Side-chain choices in a minibinder against a C-deglycosylation enzyme

The target is the beta subunit of a C-deglycosylation enzyme from the Bacteroidota/Chlorobiota group.

Target sequence: MFEKYMIVENDAENIIENGKVTAFKFGARLPYYRGIALSLVEDIVIKVDGEDVPRETIKFSAHGNTYTLKEMETETEDRWNMGEVAYITVEKEGGLPKGEHKVFMLLNMRIAYLPFPSIRKSEKTVAIA

Starting binder sequence: SRKELLRRLKEKKKELREIGEKEEDFKQNREEFGEDMTEEFIEIIQEDMAVIRIMIEMIKELL

Structure prediction before any mutation:
Amino acid sequence: MFEKYMIVENDAENIIENGKVTAFKFGARLPYYRGIALSLVEDIVIKVDGEDVPRETIKFSAHGNTYTLKEMETETEDRWNMGEVAYITVEKEGGLPKGEHKVFMLLNMRIAYLPFPSIRKSEKTVAIA
Amino acid sequence: SRKELLRRLKEKKKELREIGEKEEDFKQNREEFGEDMTEEFIEIIQEDMAVIRIMIEMIKELL
């Protein structure tokens, strides 16, 4: 079950901008045996401690670039590579409280040679320091 | 049409071969991701190949 590798262990933290905590991020690994263009990542659904995260607060970062989910829809040149750790950032004033949090992630991917999307789900406890 | 079905059949057979080659690559090279993660990639490959084989048989039934 590849799902245990989707959320990277011990790679979550709050983000500080201008002296304020404005977001948190965690590492994510592509659950597929081939890289995928970002435009083929159809959806990323995040829940933290059972609560839905608004889509407009989710950003994807790889290769020094950061994208909103909307920006990813038309990004045909950049890719999420096989085995590559990318970062999911959730904009949230104050980030997450210090301690353990349950993070759920669903990835919906369009795979050209399949008649249906590839949907992979993972839930893992991450620690915020 | 029959022409479109034959085109799709050829395409699916090609995809099945290419994915099978990927599976063989994983079986021969386990160092990059380790044994456990490699086996999970192989499992996903096998799931996809099974779907593609079903699609090939469905196309053949329509020809």

All structures and changes in binding described here are computed predictions, not experimental observations.

Round 1 tests Ile19→Met + Glu40→Asp, and the variant greatly underperforms the starting design in silico. Originally, Ile19 in the binder's first helix rests against target Tyr33 and Tyr113, while Glu40 in the second helix hydrogen-bonds to the backbone of target Met1 and Phe2. Methionine is more flexible and aspartate shorter, but the variant cannot be placed reliably on the target, so the cause is unresolved.

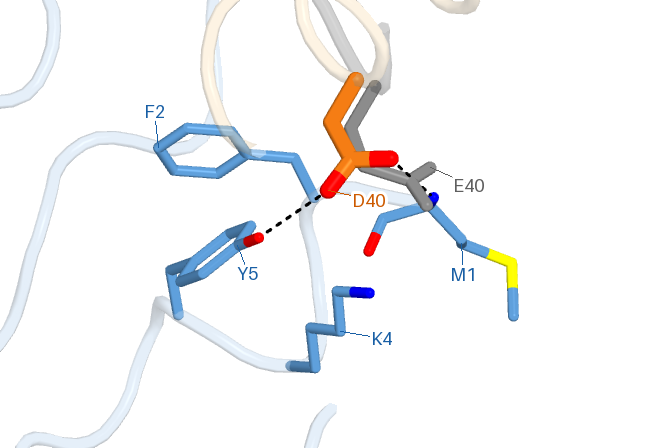
Glu40→Asp, with the old side chain in gray, the new one in orange, and target Met1, Phe2, Lys4 and Tyr5 in blue. Throughout, dashed lines are the polar contacts of just the one model drawn; the text counts only contacts that most of the models share.

In round 2, Glu18→Asp + Asp48→Asn leaves the design less likely to bind, by the model. Glu18 in the first helix only grazes target Arg34, whereas Asp48 in the second hydrogen-bonds to target Tyr32 and Tyr33 and touches Leu114. A neutral amide may accept those bonds less well than a carboxylate, although the new geometry is uncertain and neither mutation is tested alone.

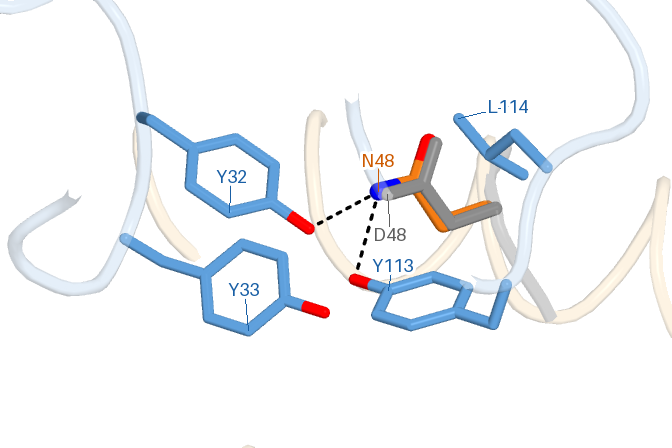
Asp48→Asn beside target Tyr32, Tyr33, Tyr113 and Leu114.

Round 3, Glu40→Phe + Ile45→Tyr, underperforms by a wide margin in silico. Both mutations put aromatic rings on the second helix, where Glu40 meets the target's N-terminus and Ile45 leans on target Tyr33. The added bulk may not fit, but no dependable bound structure is available to show this.

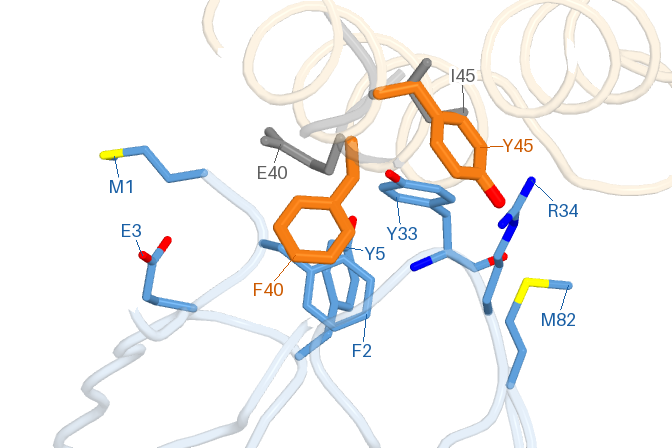
Glu40→Phe + Ile45→Tyr laid onto the earlier design's pose, with target Met1, Phe2, Glu3, Tyr5, Tyr33, Arg34 and Met82.

With Glu40→Phe + Ile44→Glu, the round 4 variant is far less likely to bind, by the model. Ile44, on the second helix, nestles among target Phe2, Tyr32, Tyr33 and Arg120. A charge is plausibly costly in such aromatic surroundings, but the ring at binder position 40 may also contribute, and the variant's placement is unclear.

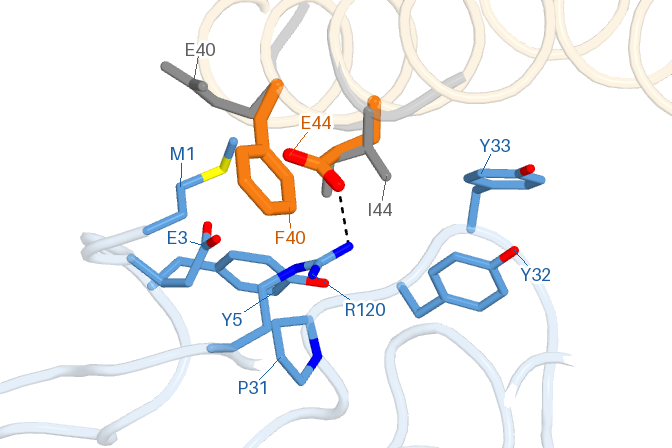
Ile44→Glu + Glu40→Phe with target Met1, Glu3, Tyr5, Pro31, Tyr32, Tyr33 and Arg120.

Round 5 makes the single mutation Asp48→Phe, which greatly underperforms in silico. Phenylalanine cannot reproduce aspartate's hydrogen bonds to target Tyr32 and Tyr33, and it needs much more room. The new contacts cannot be trusted, but the result suggests that this site prefers a small polar group. The starting sequence remains the best design so far.

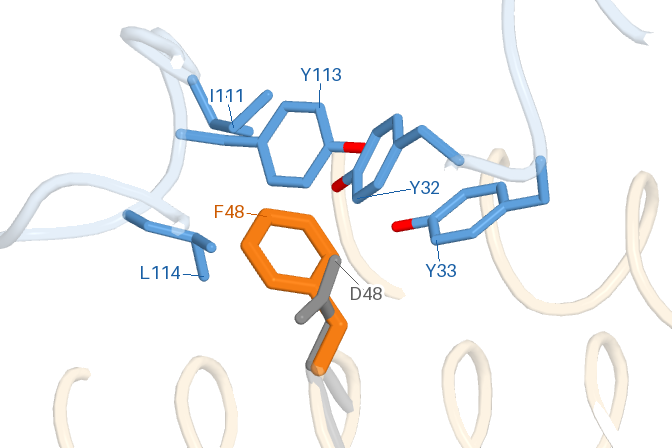
Asp48→Phe overlaid on the earlier design's pose, with target Tyr32, Tyr33, Ile111, Tyr113 and Leu114.

Round 6 tests Glu15→Asn + Val51→Ile, and the pair outperforms the starting design in silico. Asn15 in the first helix lies against target Tyr113, as glutamate does, and Ile51 in the second keeps valine's target partners, Leu114, Pro115 and Phe116. An extra carbon may fill this hydrophobic patch better, or a neutral residue may suit the tyrosine. Both mutations are carried forward into the best design so far.

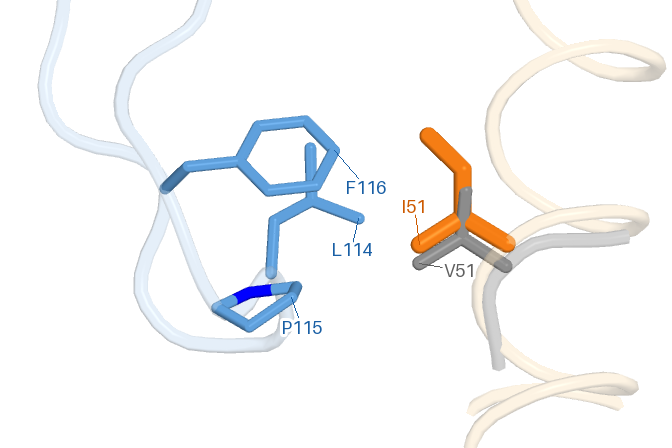
Val51→Ile against target Leu114, Pro115 and Phe116.

In round 7, Lys12→Arg + Glu40→Lys underperforms the best design so far in silico. Lys12 in the first helix hydrogen-bonds to the backbone of target Tyr113, a residue that arginine only brushes. Lys40 still touches target Met1 and Phe2 but no longer bonds to their backbone. Binder Asp36 gains a hydrogen bond to target Tyr5, apparently too little to offset the two mutations.

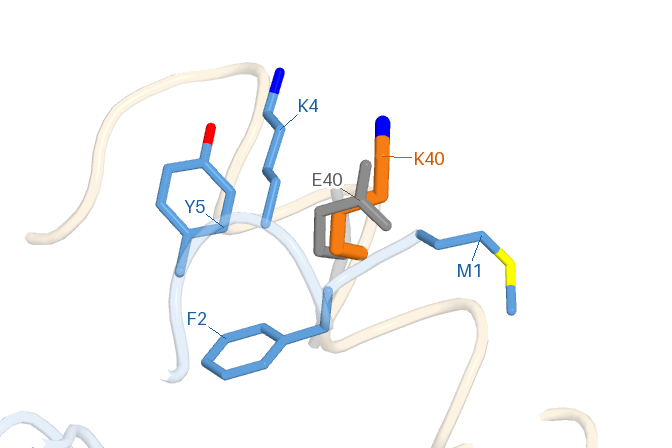
Glu40→Lys near target Met1, Phe2, Lys4 and Tyr5.

Round 8 takes Ile44→Glu alone, and by the model the variant is much less likely to bind. Glu44 retains the contacts with target Phe2, Tyr32 and Tyr33 and forms a salt bridge with Arg120. However, binder Lys12 loses its backbone hydrogen bond, and binder Met37 parts from target Phe2 and Arg29. The salt bridge probably cannot repay the cost of stripping water from a carboxylate among aromatic rings.

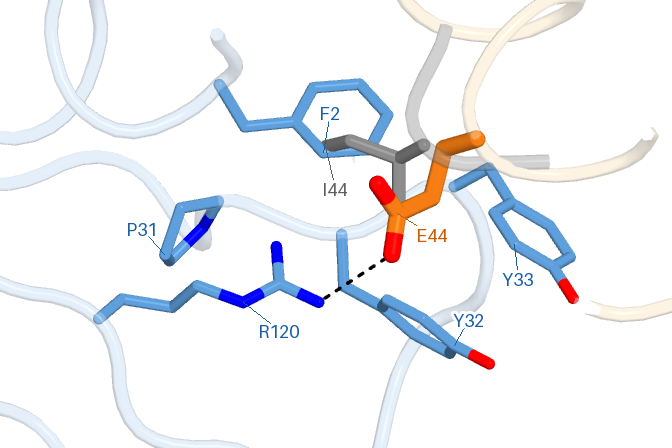
Ile44→Glu among target Phe2, Pro31, Tyr32, Tyr33 and Arg120.

Round 9, Glu35→Asp + Glu40→Gly, outperforms the best design so far by a wide margin in silico. Position 35 on the binder's second helix has no lasting target contact before or after. Gly40 gives up glutamate's backbone hydrogen bonds and scarcely reaches target Phe2, but its neighbors engage: binder Asp36 forms a salt bridge with target Lys4 and a hydrogen bond to target Tyr5, and binder Glu43 bonds to the backbone of target Met1. Removing the side chain may let the helix settle against the target's N-terminus, though a contribution from Asp35 cannot be excluded. Both mutations are kept.

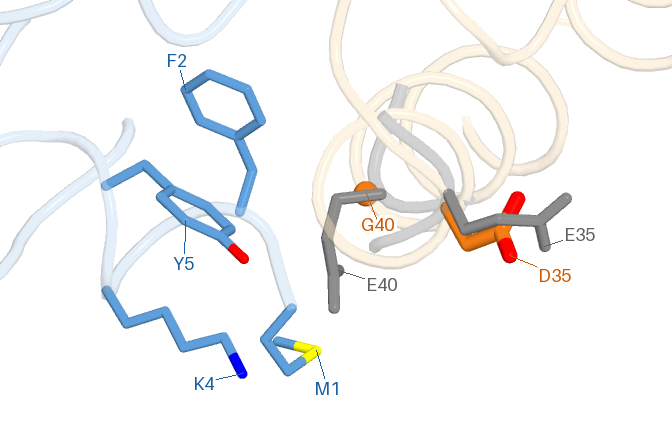
Glu40→Gly + Glu35→Asp with target Met1, Phe2, Lys4 and Tyr5.

In round 10, Phe26→Leu makes the design more likely to bind, by the model. Phenylalanine at this first-helix position touches target Tyr33 and Met82. Leucine keeps only the methionine contact, and binder Lys22 now reaches that methionine too. A smaller aliphatic side chain may allow the surrounding residues to fit together more comfortably. Leu26 joins the best design so far.

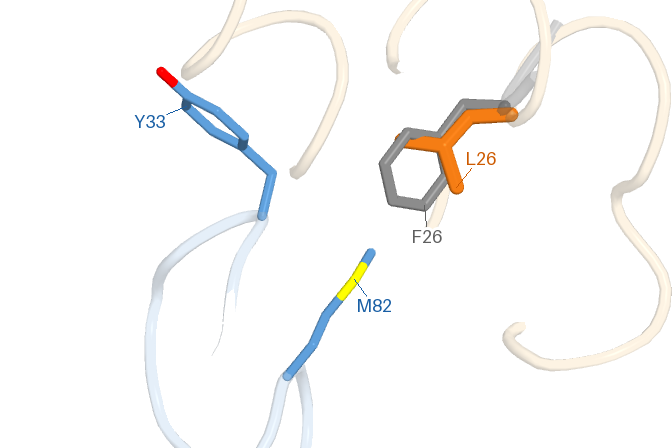
Phe26→Leu next to target Tyr33 and Met82.

Round 11 introduces Asn15→Glu + Asp48→Val, which underperforms badly in silico. The restored Glu15 still lies against target Tyr113. Val48 touches target Tyr32, Tyr33 and Leu114 but offers no hydrogen bonds, plausibly leaving the tyrosines' polar groups without a partner. Binder Ile19 also loses target Tyr113, and binder Asp36 loses target Lys4 and Tyr5. The result agrees with earlier replacements of Asp48, although Glu15 may share the cost.

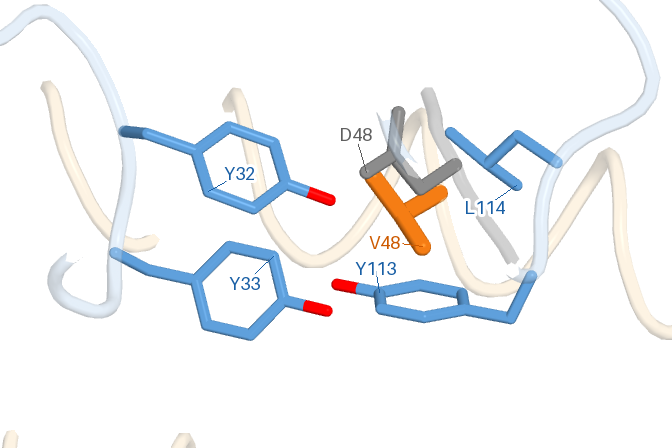
Asp48→Val with target Tyr32, Tyr33, Tyr113 and Leu114.

With Leu26→Phe + Asp36→Glu, the round 12 variant is far less likely to bind, by the model. Phe26 regains target Tyr33 while binder Lys22 loses target Met82, undoing round 10. Glu36, on the second helix, preserves the bonds to target Lys4 and Tyr5. The reversal probably accounts for part of the drop, and the longer acid may add strain, but the contacts do not explain so large a loss.

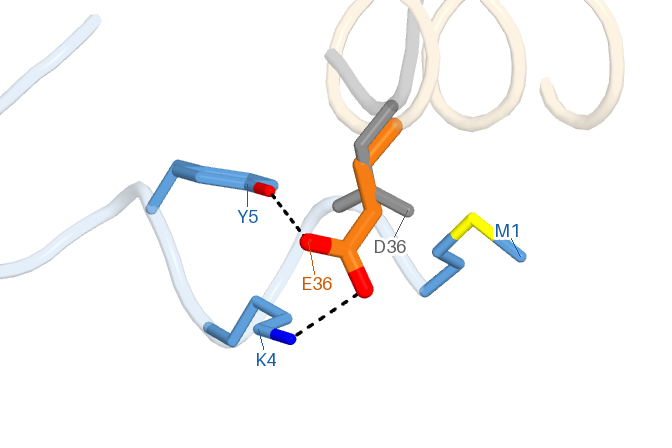
Asp36→Glu beside target Met1, Lys4 and Tyr5.

Round 13 tests Phe33→Val, which underperforms in silico. Phe33 reaches target Met82 from the loop between the binder's helices, whereas the shorter valine makes no sustained contact. Binder Lys22 also leaves that methionine, and binder Asp36 loses its bonds to target Lys4 and Tyr5. The large ring may therefore both cover a hydrophobic spot and steady this end of the binder.

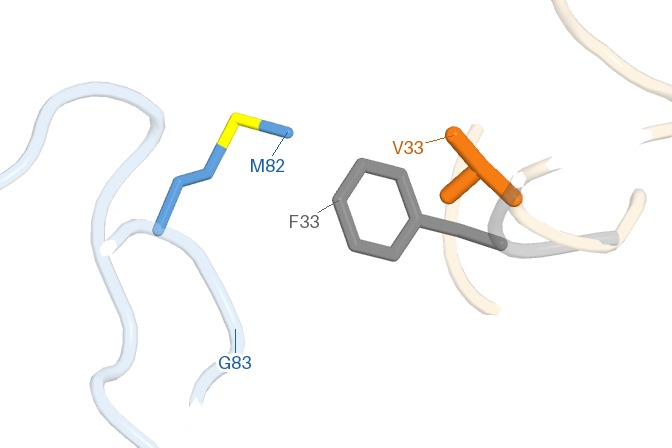
Phe33→Val near target Met82 and Gly83.

By the model, Asp48→Glu in round 14 gives a design that is less likely to bind. Glu48 keeps the hydrogen bonds to target Tyr32 and Tyr33 and adds another to Tyr113, but binder Ile51 loses touch with target Pro115. Since the charge is unchanged, the extra length probably disturbs nearby packing. An added hydrogen bond need not improve an interface.

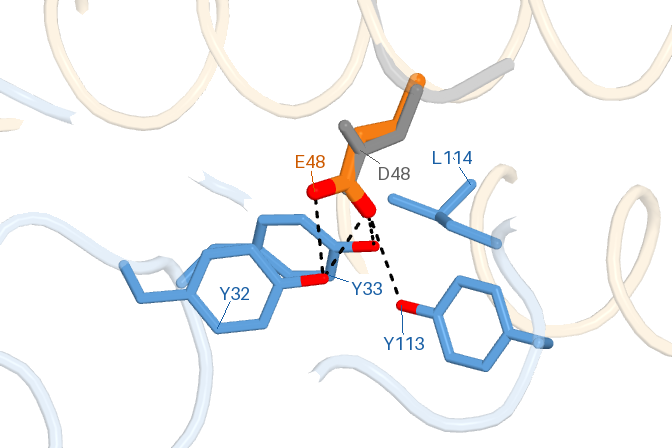
Asp48→Glu among target Tyr32, Tyr33, Tyr113 and Leu114.

Round 15 combines Lys12→Val + Met37→Ile and underperforms in silico. Val12 lacks the reach and the amino group to bond to the backbone of target Tyr113. Ile37, on the second helix, keeps methionine's contacts with target Phe2, Tyr5 and Arg29, yet the adjacent binder Asp36 loses its polar contacts. Either the missing lysine or the stiffer, branched isoleucine could be responsible.

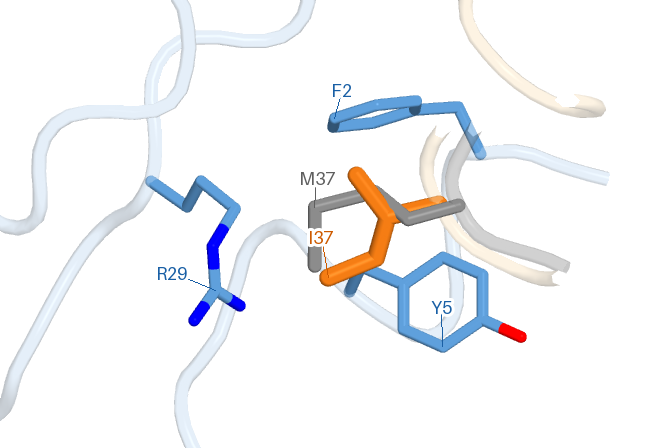
Met37→Ile against target Phe2, Tyr5 and Arg29.

In round 16, Phe41→Gln + Ile51→Val leaves the design much less likely to bind, by the model. Phe41 projects from the second helix toward target Phe2, Tyr32, Tyr33 and Met82. Glutamine stays among them and hydrogen-bonds to the backbone of Tyr32, but binder Ile19 loses target Tyr33, and binder Leu26 and Phe33 lose target Met82. Val51 keeps the same partners as isoleucine. The ring seems to organize the packing around it, although its effect is not separated from that of the valine.

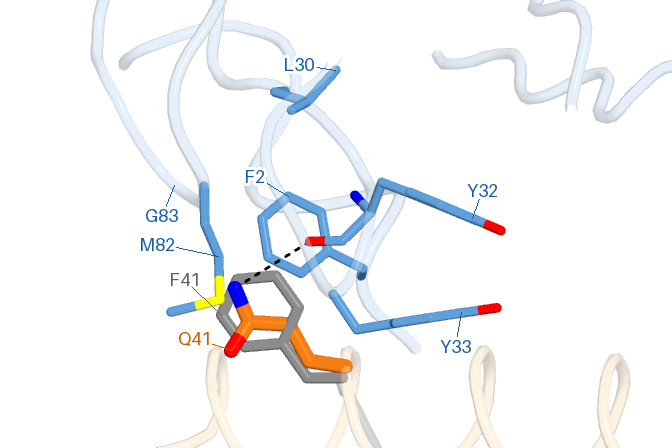
Phe41→Gln with target Phe2, Leu30, Tyr32, Tyr33, Met82 and Gly83.

Round 17, Lys22→Val + Met37→Asp, greatly underperforms in silico. Val22 in the first helix keeps target Tyr33 but loses Met82, and Asp37 keeps target Tyr5 but loses Phe2 and Arg29. Binder Phe41 picks up target Tyr5, while binder Asp36 and Glu43 lose hydrogen bonds and Asp48 packs less closely with target Tyr32. A short acid is probably a poor substitute for methionine's long nonpolar chain, though both mutations remove contacts.

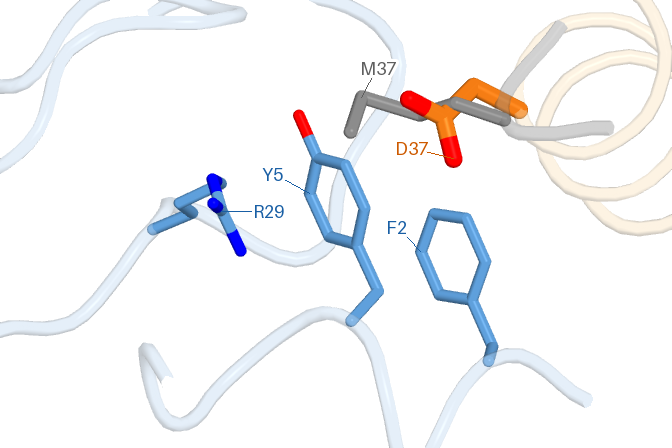
Met37→Asp beside target Phe2, Tyr5 and Arg29.

With Gly40→Ala + Glu47→Lys, the round 18 variant is less likely to bind, by the model. Ala40 touches target Phe2 and Tyr5, while binder Asp36 loses its bonds to target Lys4 and Tyr5. Farther along the second helix, Lys47 forfeits glutamate's salt bridge with target Arg120 and merely skims target Met1. Even a methyl group may hold the helix away, and the reversed charge may repel the arginine; the two effects cannot be told apart.

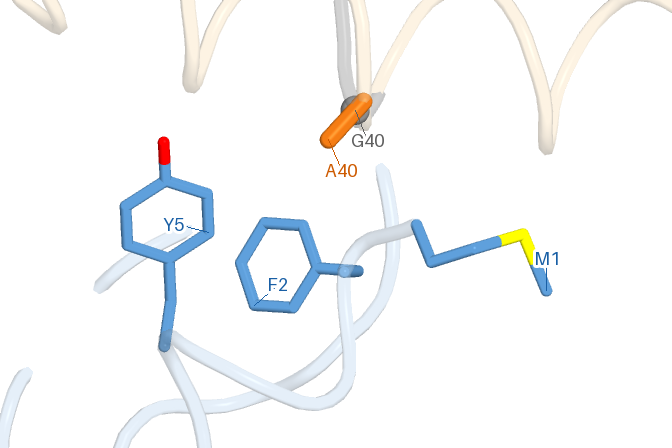
Gly40→Ala near target Met1, Phe2 and Tyr5.

The best design overall is that of round 10, which carries Glu15→Asn + Phe26→Leu + Glu35→Asp + Glu40→Gly + Val51→Ile. It far outperforms the starting design in silico, and its interface is predicted with confidence.

Final binder sequence: SRKELLRRLKEKKKNLREIGEKEEDLKQNREEFGDDMTEGFIEIIQEDMAIIRIMIEMIKELL

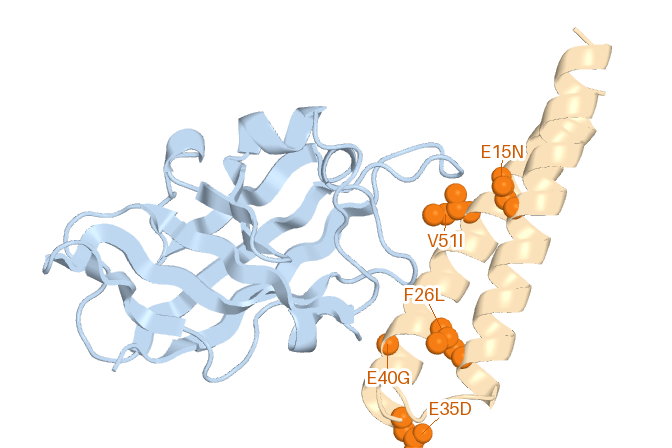
The whole final complex, with the target in pale blue, the binder in pale orange, and side chains that differ from the start as orange spheres.

The predictions favor a binder whose second helix lays hydrophobic side chains across the target's aromatic surface. Binder Met37, Phe41 and Ile44 cover the region around target Phe2, Tyr5, Tyr32 and Tyr33, and binder Ile51 covers target Leu114, Pro115 and Phe116. Within this face, binder position 48 favors aspartate, a short acid that hydrogen-bonds to the tyrosines. Around target Met82, the preferred binder residues are leucine at 26 and phenylalanine at 33.

At the edges, the predictions favor binder Lys12 against the backbone of target Tyr113, Asp36 against target Lys4 and Tyr5, and Glu47 against target Arg120, with Gly40 leaving room for the target's N-terminus. These preferences, like those at binder positions 37, 41 and 51, rest on paired mutations and are less certain. The changes to avoid, by the model, are polar or charged residues at binder positions 37, 41 and 44, bulk at 40, a short side chain at 33, and a longer or uncharged replacement for Asp48, even when the substitution offers a new hydrogen bond or salt bridge.